# Editing a nanobody against a Saccharothrix immunity protein

The surface covered by this nanobody was built mostly from β-strands. It included a patch rich in aspartate and glutamate, a stretch of hydrophobic side chains and glycines, and a mixed polar region beside a helix. It belonged to immunity protein 10 of a polymorphic toxin system from Saccharothrix.

Target sequence: MVEVTARYFRFVEDEDDEVLEAGFAETEDGTGFVLLIQRSLYEPEEQEVRLGMDTYCLVSGGQSIYGGLRRAIRLDQGLDLTLSSEAAELLELPVDLQVRLDGQVAAAAEVLDALPRIVMWGREEERPELLGFDDGRSQDRPT

Starting nanobody sequence: DVQLQASGGGSVQAGGSLRLSCVASQNLSIFVILGWYRQVPGSQRERVALIRHGRASYAGSVEGRFTISRDNAKNSIYLQMNNLKPEDSAVYYCRARYFPEYWGQGTQVTVSS

Here is the predicted structure of the unmutated complex.
């Protein structure tokens, strides 16, 4: 299992880019480890559904993939992620990734609090198991 | 640190075409959100075109007339503008976003009727 460090955190509801985004970065300028998790602000149209774009998107290293998060475990100072083999290969990340949260506690908490809104949206088969996000219960009520 | 240099603006008669370019000082390939925005003095900046996750989208007022593209080998973002109208006159800004975001300095487009 490989550990990375995130020191910068961003939750954005961006109407201009039409995205909800949870961002984790090792450096402020985006060198080193970066993981963005994004979803559309709007319901996908029929063409987007046919193309598989009706789920969140994982972004790292200039690559992106729709879906592919299988599990996320929220810890006091960490976030443990399990990726599909396809997502891990494309993003050049390990299947089991430990993210150490080494930054401002309030900013990290804001991003982690928003994560269910992003990853529990869209196609049900892509929705990850979430642990530790609401007193140890999984999110199971998408809107 | 990344710098974006916008160019290609100018004056053109209505119905004409222009191609805007935006050159990044470093590897453009890491950016997954790229866009062109425009602003008329005294107004809010508006989105014109966006590439997000490899997919282009456009403001309704320019759809069918404008095309956004990227060329990672040249570290460049382009906006091809066809059938220009006087209401397209504005300063056009490019934007590249990954974790941080960067803006170009702008390039003026003026369309005469």
């Amino acid at each position: 299992m490989v550990e990375v460090t995130a020191r910068y955190f961003r939750f954005v509801e961006d109407e201009d880019d039409e995205v909800l985004e949870a961002g984790f970065a090792e450096t402020e300028d985006g060198t080193g480890f970066v993981l963005l998790i994004q979803r559309s602000l709007y319901e996908p149209e029929e063409q987007e559904v046919r193309l598989g774009m009706d789920t969140y998107c994982l972004v790292s290293g200039g690559q992106s993939i729709y879906g592919g998060l299988r599990r996320a475990i929220r810890l006091d100072q960490g976030l443990d992620l399990t990726l599909s083999s396809e997502a891990a290969e494309l993003l050049e990340l390990p299947v089991d990734l430990q993210v150490r949260l080494d930054g401002q506690v309030a900013a990290a908490a804001e991003v982690l609090d928003a994560l269910p809104r992003i990853v529990m949206w869209g196609r049900e088969e892509e929705r990850p198991e979430l642990l530790g996000f609401d007193d140890g219960r999984s999110q199971d009520r998408p809107t | 640190d990344v710098q974006l240099q916008a160019s290609g603006g100018g004056s053109v008669q209505a119905g004409g075409s222009l191609r805007l370019s935006c050159v990044a000082s470093q590897n453009l390939s890491i950016f997954v959100i790229l866009g062109w925005y425009r602003q008329v003095p005294g107004s809010q900046r508006e989105r014109v075109a966006l590439i997000r996750h490899g997919r282009a989208s456009y403001a309704g007022s320019v759809e069918g007339r404008f095309t956004i593209s990227r060329d990672n080998a040249k570290n460049s973002i382009y906006l091809q503008m066809n059938n220009l109208k006087p209401e397209d006159s504005a300063v056009y800004y490019c934007r590249a976003r990954y974790f941080p975001e960067y803006w170009g300095q702008g390039t003026q487009v003026t369309v005469s009727s």

All structures and binding effects described here were computed, not measured. Residues are numbered sequentially along each chain rather than by an antibody scheme, and CDR1 to CDR3 are the nanobody's binding loops. Each edit was made on the working design, the best so far, and was kept only if it improved predicted binding.

## Val32Leu

Val32Leu, in CDR1, seemed not to matter for predicted binding. Valine had touched target Val59 and Gly62, whereas leucine touched only Val59. The larger hydrophobic side chain found no new partner.

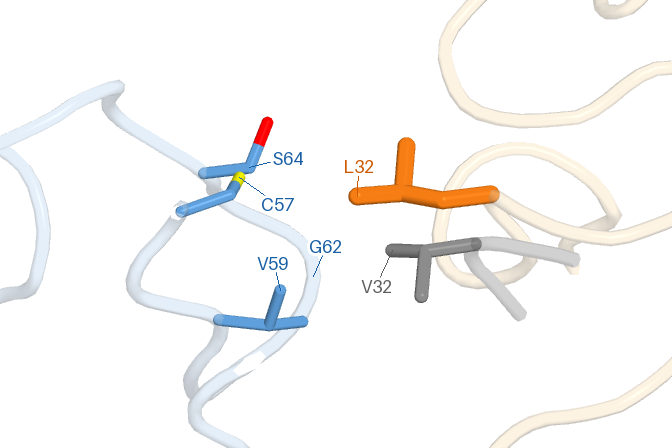
Val32Leu near target Val59 and Gly62, with the old side chain gray, the new one orange and target residues blue. These views use one predicted model apiece and draw its polar contacts as dashes; only those that persist from model to model count as bonds in the text.

## Phe99Pro

Swapping in Phe99Pro, in CDR3, left the nanobody a weaker predicted binder. The phenyl ring had lain across target Tyr8, Phe9, Arg10, Gly23, Ala25 and Leu36. Proline kept a backbone hydrogen bond to Arg10 but otherwise reached only target Gly30, and binder His53 and Tyr98 each lost a hydrogen bond. The small ring probably left too much surface uncovered.

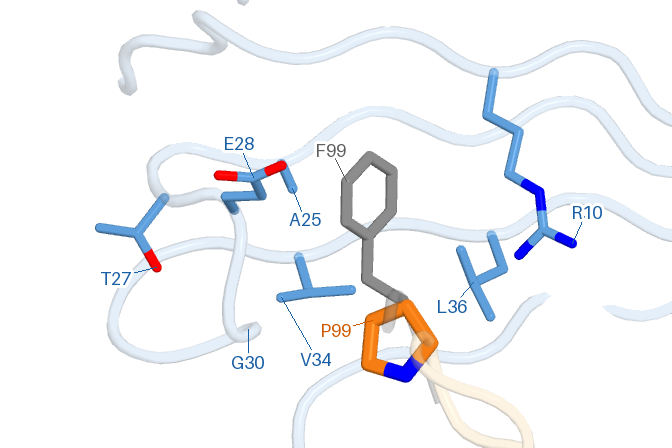
Phe99Pro beside target Arg10, Ala25, Gly30 and Leu36.

## His53Met

Compared with the working design, the binder carrying His53Met in CDR2 showed essentially no change in predicted affinity. Histidine had hydrogen-bonded to target Gln38 and Tyr66. Methionine instead rested against target Cys57 and Val59, while binder Arg97 lost its salt bridges to target Asp14 and Asp17. New nonpolar contacts, including ones made by binder Val32 and Phe99, may have offset the losses.

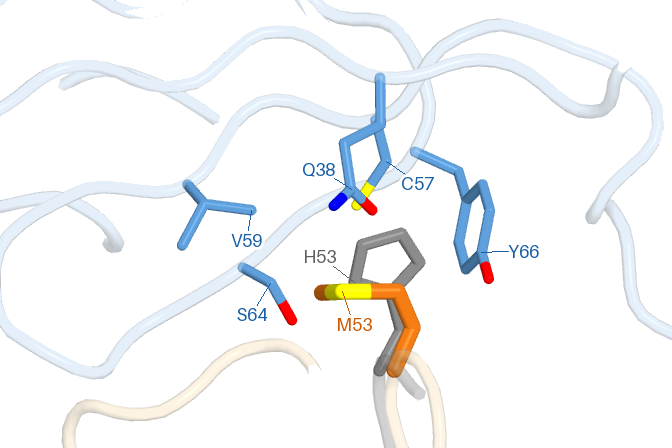
His53Met among target Gln38, Cys57, Val59 and Tyr66.

## Tyr98Phe

The Tyr98Phe form was predicted to grip the target less tightly. Removing the hydroxyl from this CDR3 residue cost a hydrogen bond to the backbone of target Gly61 and a contact with Leu36, although contacts with Arg10 and Val34 survived. The hydroxyl probably helped hold the ring in place.

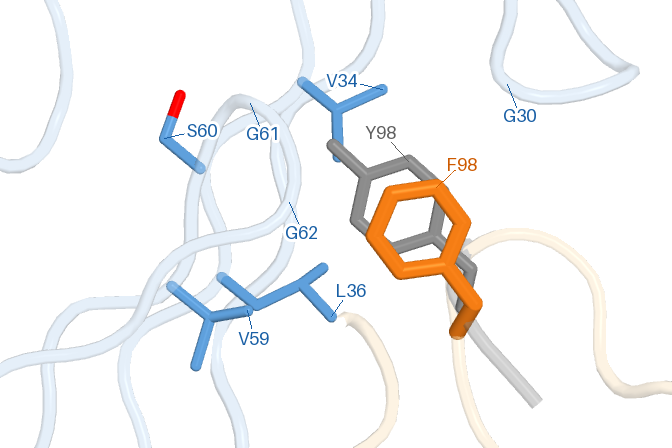
Tyr98Phe near target Val34, Leu36 and Gly61.

## Arg95Met

Arg95Met, in CDR3, seemed to hurt predicted binding severely. Arginine had formed salt bridges with target Asp14 and Asp17. With methionine, the complex could not be modelled reliably, so its contacts were unknown. Methionine is long and flexible but neutral, which suggested that the charge mattered.

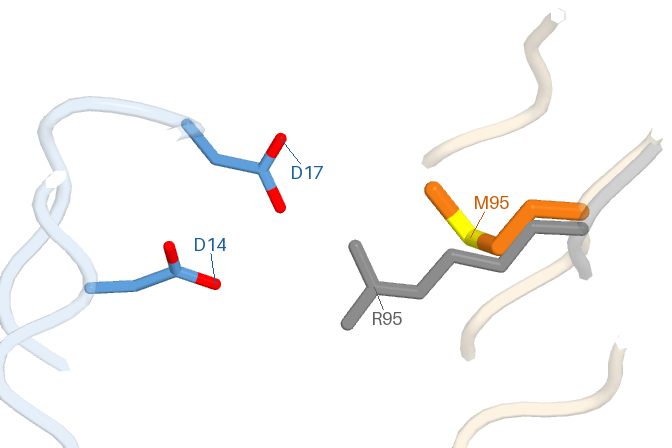
Arg95Met with target Asp14 and Asp17.

## Phe99Val

Introducing Phe99Val weakened predicted binding. Valine kept the backbone hydrogen bond to target Arg10 and touched Ala25, Gly30 and Val34, but no longer reached target Tyr8, Phe9, Gly23 or Leu36. As with proline, a small hydrophobic residue apparently could not replace the broad ring.

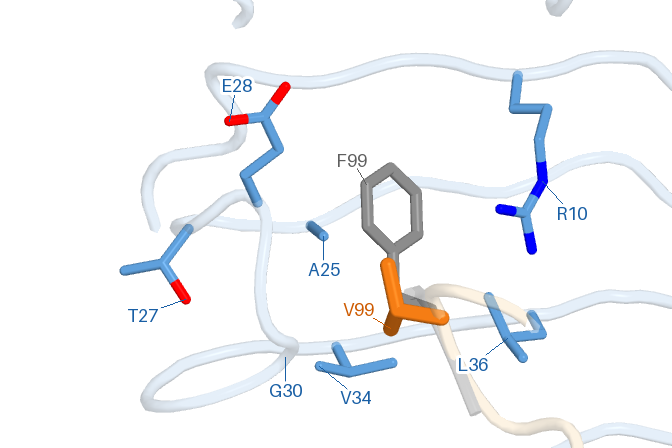
Phe99Val beside target Arg10, Ala25, Gly30 and Val34.

## Arg52Tyr

The design carrying Arg52Tyr in CDR2 showed about the same predicted affinity as the working design. A hydrogen bond to the backbone of target Asp17 gave way to contact with target Val19, which binder Ile33 now also touched. Binder His53 lost its bond to target Tyr66. The polar losses and nonpolar gains may have balanced.

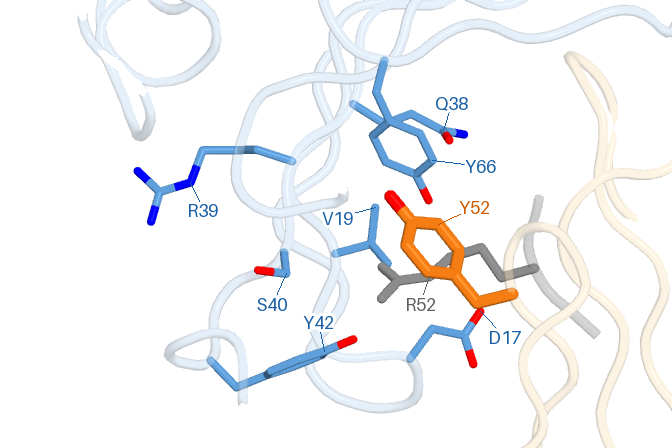
Arg52Tyr near target Asp17, Val19 and Tyr42.

## Arg97Tyr

The Arg97Tyr form was predicted to hold the target less tightly. This CDR3 arginine had formed salt bridges with target Asp14, Asp17 and Glu21, despite lying near the target's positive Arg10. Tyrosine engaged only Glu21, and binder Arg52 and Tyr98 lost hydrogen bonds. Attraction to the acidic cluster had probably outweighed the nearby repulsion.

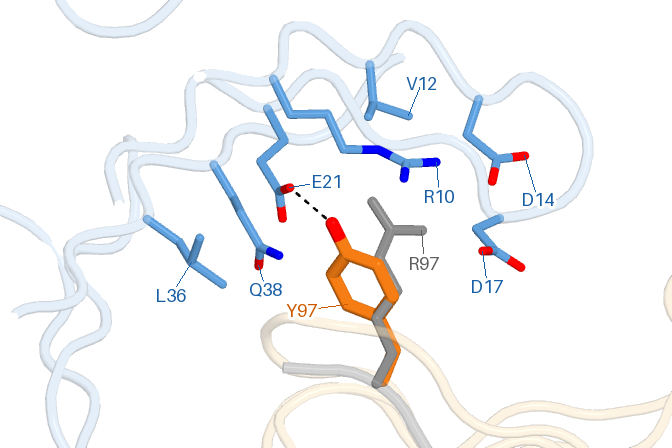
Arg97Tyr among target Arg10, Asp14, Asp17 and Glu21.

## Arg95Tyr

Arg95Tyr seemed to do great harm to predicted binding. As with methionine, no dependable model of the complex emerged. Tyrosine can donate a hydrogen bond, but that was apparently no substitute for arginine's charge pairing with target Asp14 and Asp17.

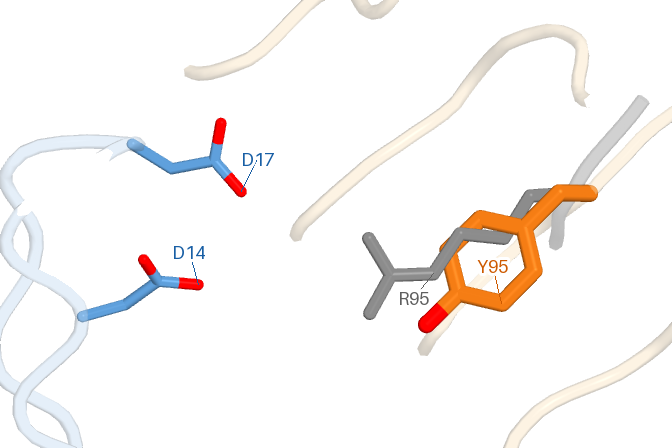
Arg95Tyr with target Asp14 and Asp17.

## Arg97Met

Swapping in Arg97Met left a far weaker predicted binder, whose placement on the target was too uncertain to interpret. Methionine cannot form arginine's salt bridges to target Asp14, Asp17 and Glu21. It also lacks tyrosine's hydrogen-bond donor, which may explain why it fared worse.

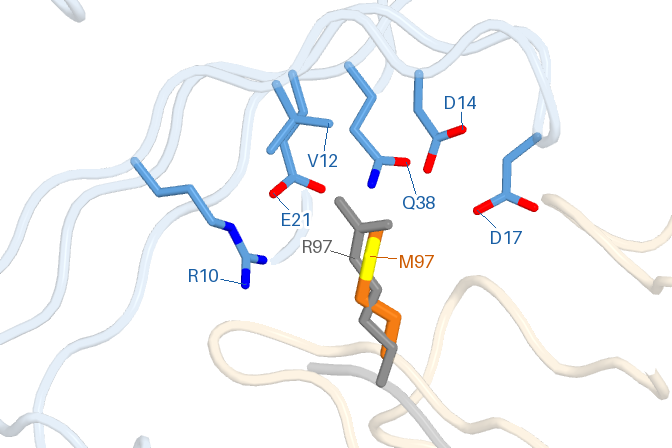
Arg97Met with target Arg10, Asp14, Asp17 and Glu21.

## His53Asn

Compared with the working design, the binder carrying His53Asn showed a gain in predicted affinity, and the edit was kept. Asparagine preserved the hydrogen bond to target Gln38 and the contact with Cys57, while exchanging Tyr66 for Ser64. Elsewhere, binder Phe99 reached target Phe24, and binder Arg52 lost its bond to target Asp17. A compact amide may have fitted better than histidine or methionine, though the contacts did not settle why.

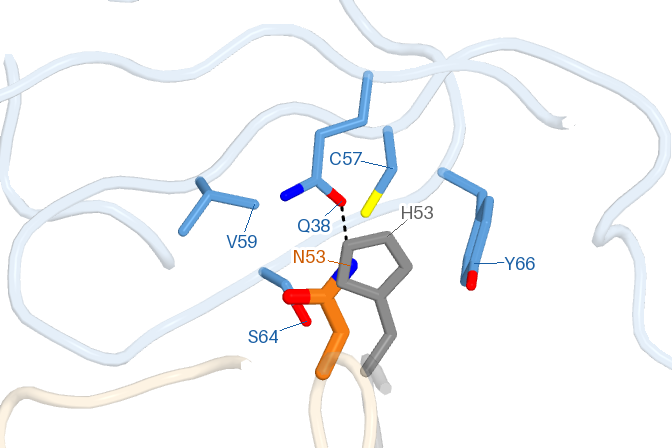
His53Asn among target Gln38, Cys57, Ser64 and Tyr66.

## Ala56Ile

Ala56Ile, in CDR2, seemed to make no difference to predicted binding. Neither residue made a lasting contact with the target, so the added bulk probably lay outside the interface. Binder Asn53 gained contact with target Tyr66 without evident benefit.

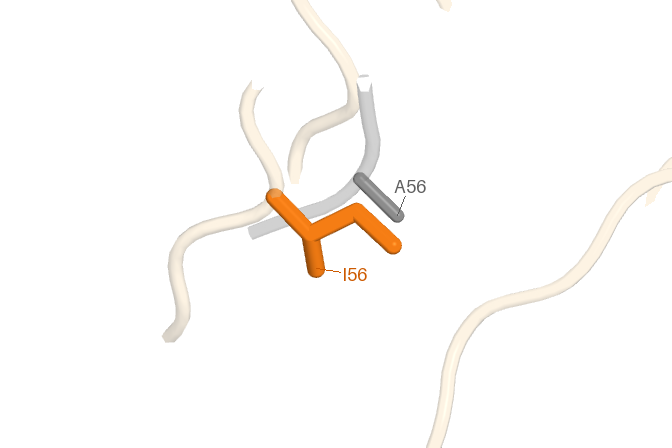
Ala56Ile, with no target residue near enough to be drawn.

## Arg97His

Introducing Arg97His made the nanobody a much weaker predicted binder. In the working design, arginine formed salt bridges with target Asp14 and Glu21. Histidine hydrogen-bonded to both and to Asp17, while several other binder contacts shifted. Because histidine is shorter and mostly neutral, the result suggested that hydrogen bonds could not replace charge and reach.

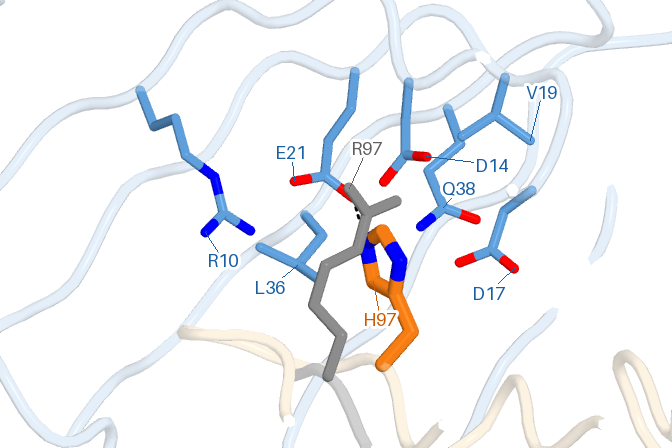
Arg97His among target Asp14, Asp17 and Glu21.

## Arg55Glu

The Arg55Glu form was predicted to grip the target less tightly. Both side chains at this CDR2 position touched target Met53, so the contacts did not explain the loss. One possibility was repulsion from target Glu48, which had paired with this arginine in the starting design.

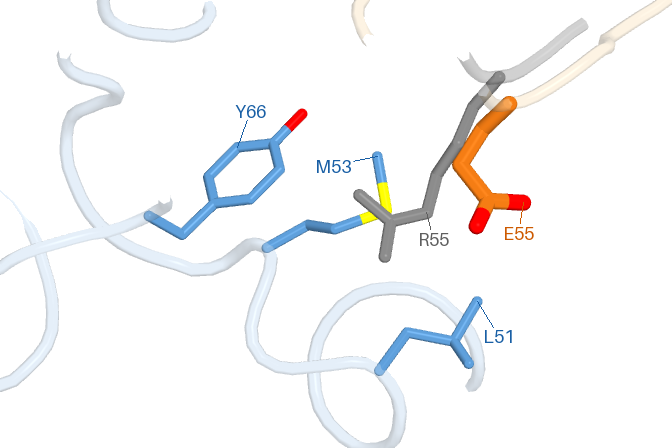
Arg55Glu near target Leu51, Met53 and Tyr66.

## Ile33Tyr

Ile33Tyr, in CDR1, seemed to help predicted binding and joined His53Asn in the working design. Isoleucine had only grazed target Asp17, Glu21 and Gln38. Tyrosine lay against Asp17, Val19 and Gln38 and hydrogen-bonded to the last, while binder Asn53 gained a bond to target Tyr66. The larger, polar-tipped ring probably filled space that isoleucine had left open.

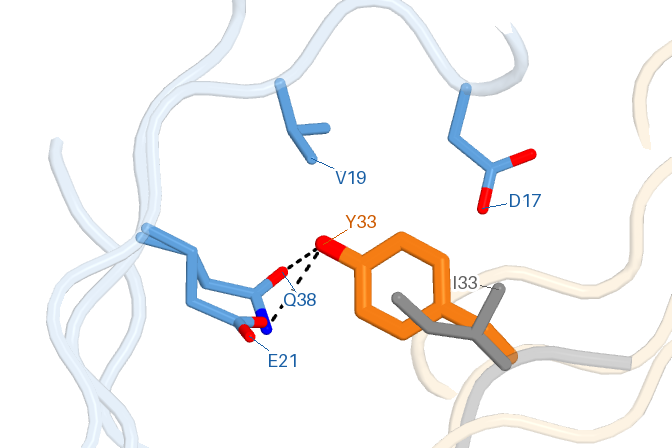
Ile33Tyr beside target Asp17, Val19, Glu21 and Gln38.

## Val32Asn

Swapping in Val32Asn left the nanobody a stronger predicted binder, and the edit was carried forward. Like leucine earlier, asparagine touched target Val59 but not Gly62. Binder Arg52 lost hydrogen bonds to target Gln38 and Ser40, and binder Asn53 lost its bond to target Tyr66. These changes did not account for the gain.

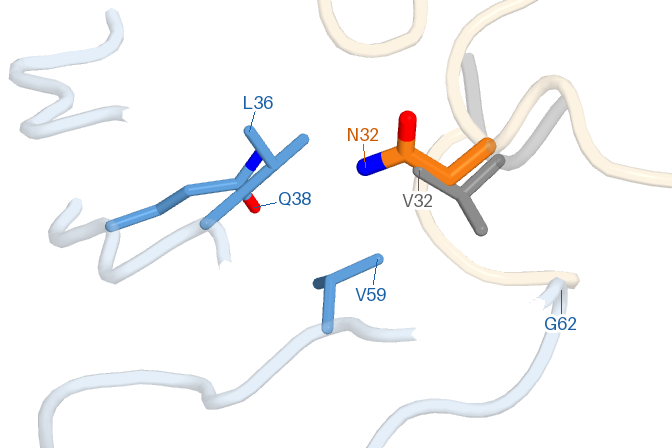
Val32Asn near target Leu36, Gln38, Val59 and Gly62.

## Pro100Val

Relative to the working design, the binder carrying Pro100Val in CDR3 showed a large loss of predicted affinity. Both residues touched target Asp29, and the differences lay elsewhere. Binder Tyr37 and Arg45 let go of target Asp16, and binder Tyr33 no longer lay against target Gln38, although binder Arg47 gained a salt bridge to target Asp17. Proline restricts the backbone and may have held the loop in a suitable shape.

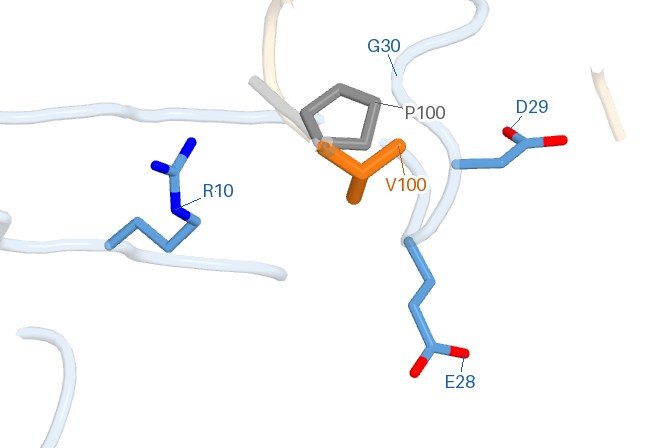
Pro100Val near target Arg10, Glu28, Asp29 and Gly30.

## The final design

The best design combined His53Asn, Ile33Tyr and Val32Asn. It was predicted to bind far better than the starting nanobody, and its interface was modelled with confidence.

Final sequence: DVQLQASGGGSVQAGGSLRLSCVASQNLSIFNYLGWYRQVPGSQRERVALIRNGRASYAGSVEGRFTISRDNAKNSIYLQMNNLKPEDSAVYYCRARYFPEYWGQGTQVTVSS

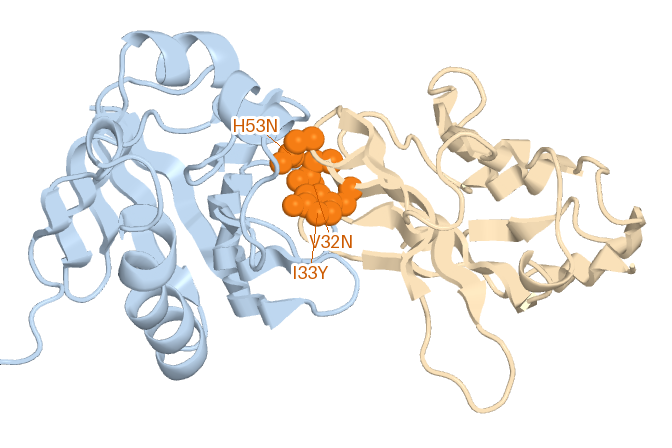
The final complex, with the target pale blue, the binder pale orange and the side chains changed by Val32Asn, Ile33Tyr and His53Asn as orange spheres.

## What this target wants from a binder

The predictions favored arginines at binder positions 95 and 97, facing the target's acidic cluster of Asp14, Asp17 and Glu21. Beside them in CDR3, they favored a tyrosine at 98 to reach the backbone of target Gly61, a broad phenylalanine ring at 99 to cover the strands, and proline at 100.

The predicted gains came from CDR1 and CDR2: a tyrosine at 33 and a small amide at 53, both beside target Gln38, and an asparagine at 32 for reasons that remained unclear. Binder positions 52 and 56 tolerated the single edit tried at each. The changes to avoid, on these predictions, were neutral residues at 95 or 97, a small side chain at 99, loss of the hydroxyl at 98, valine in place of proline at 100, and an acidic side chain at 55.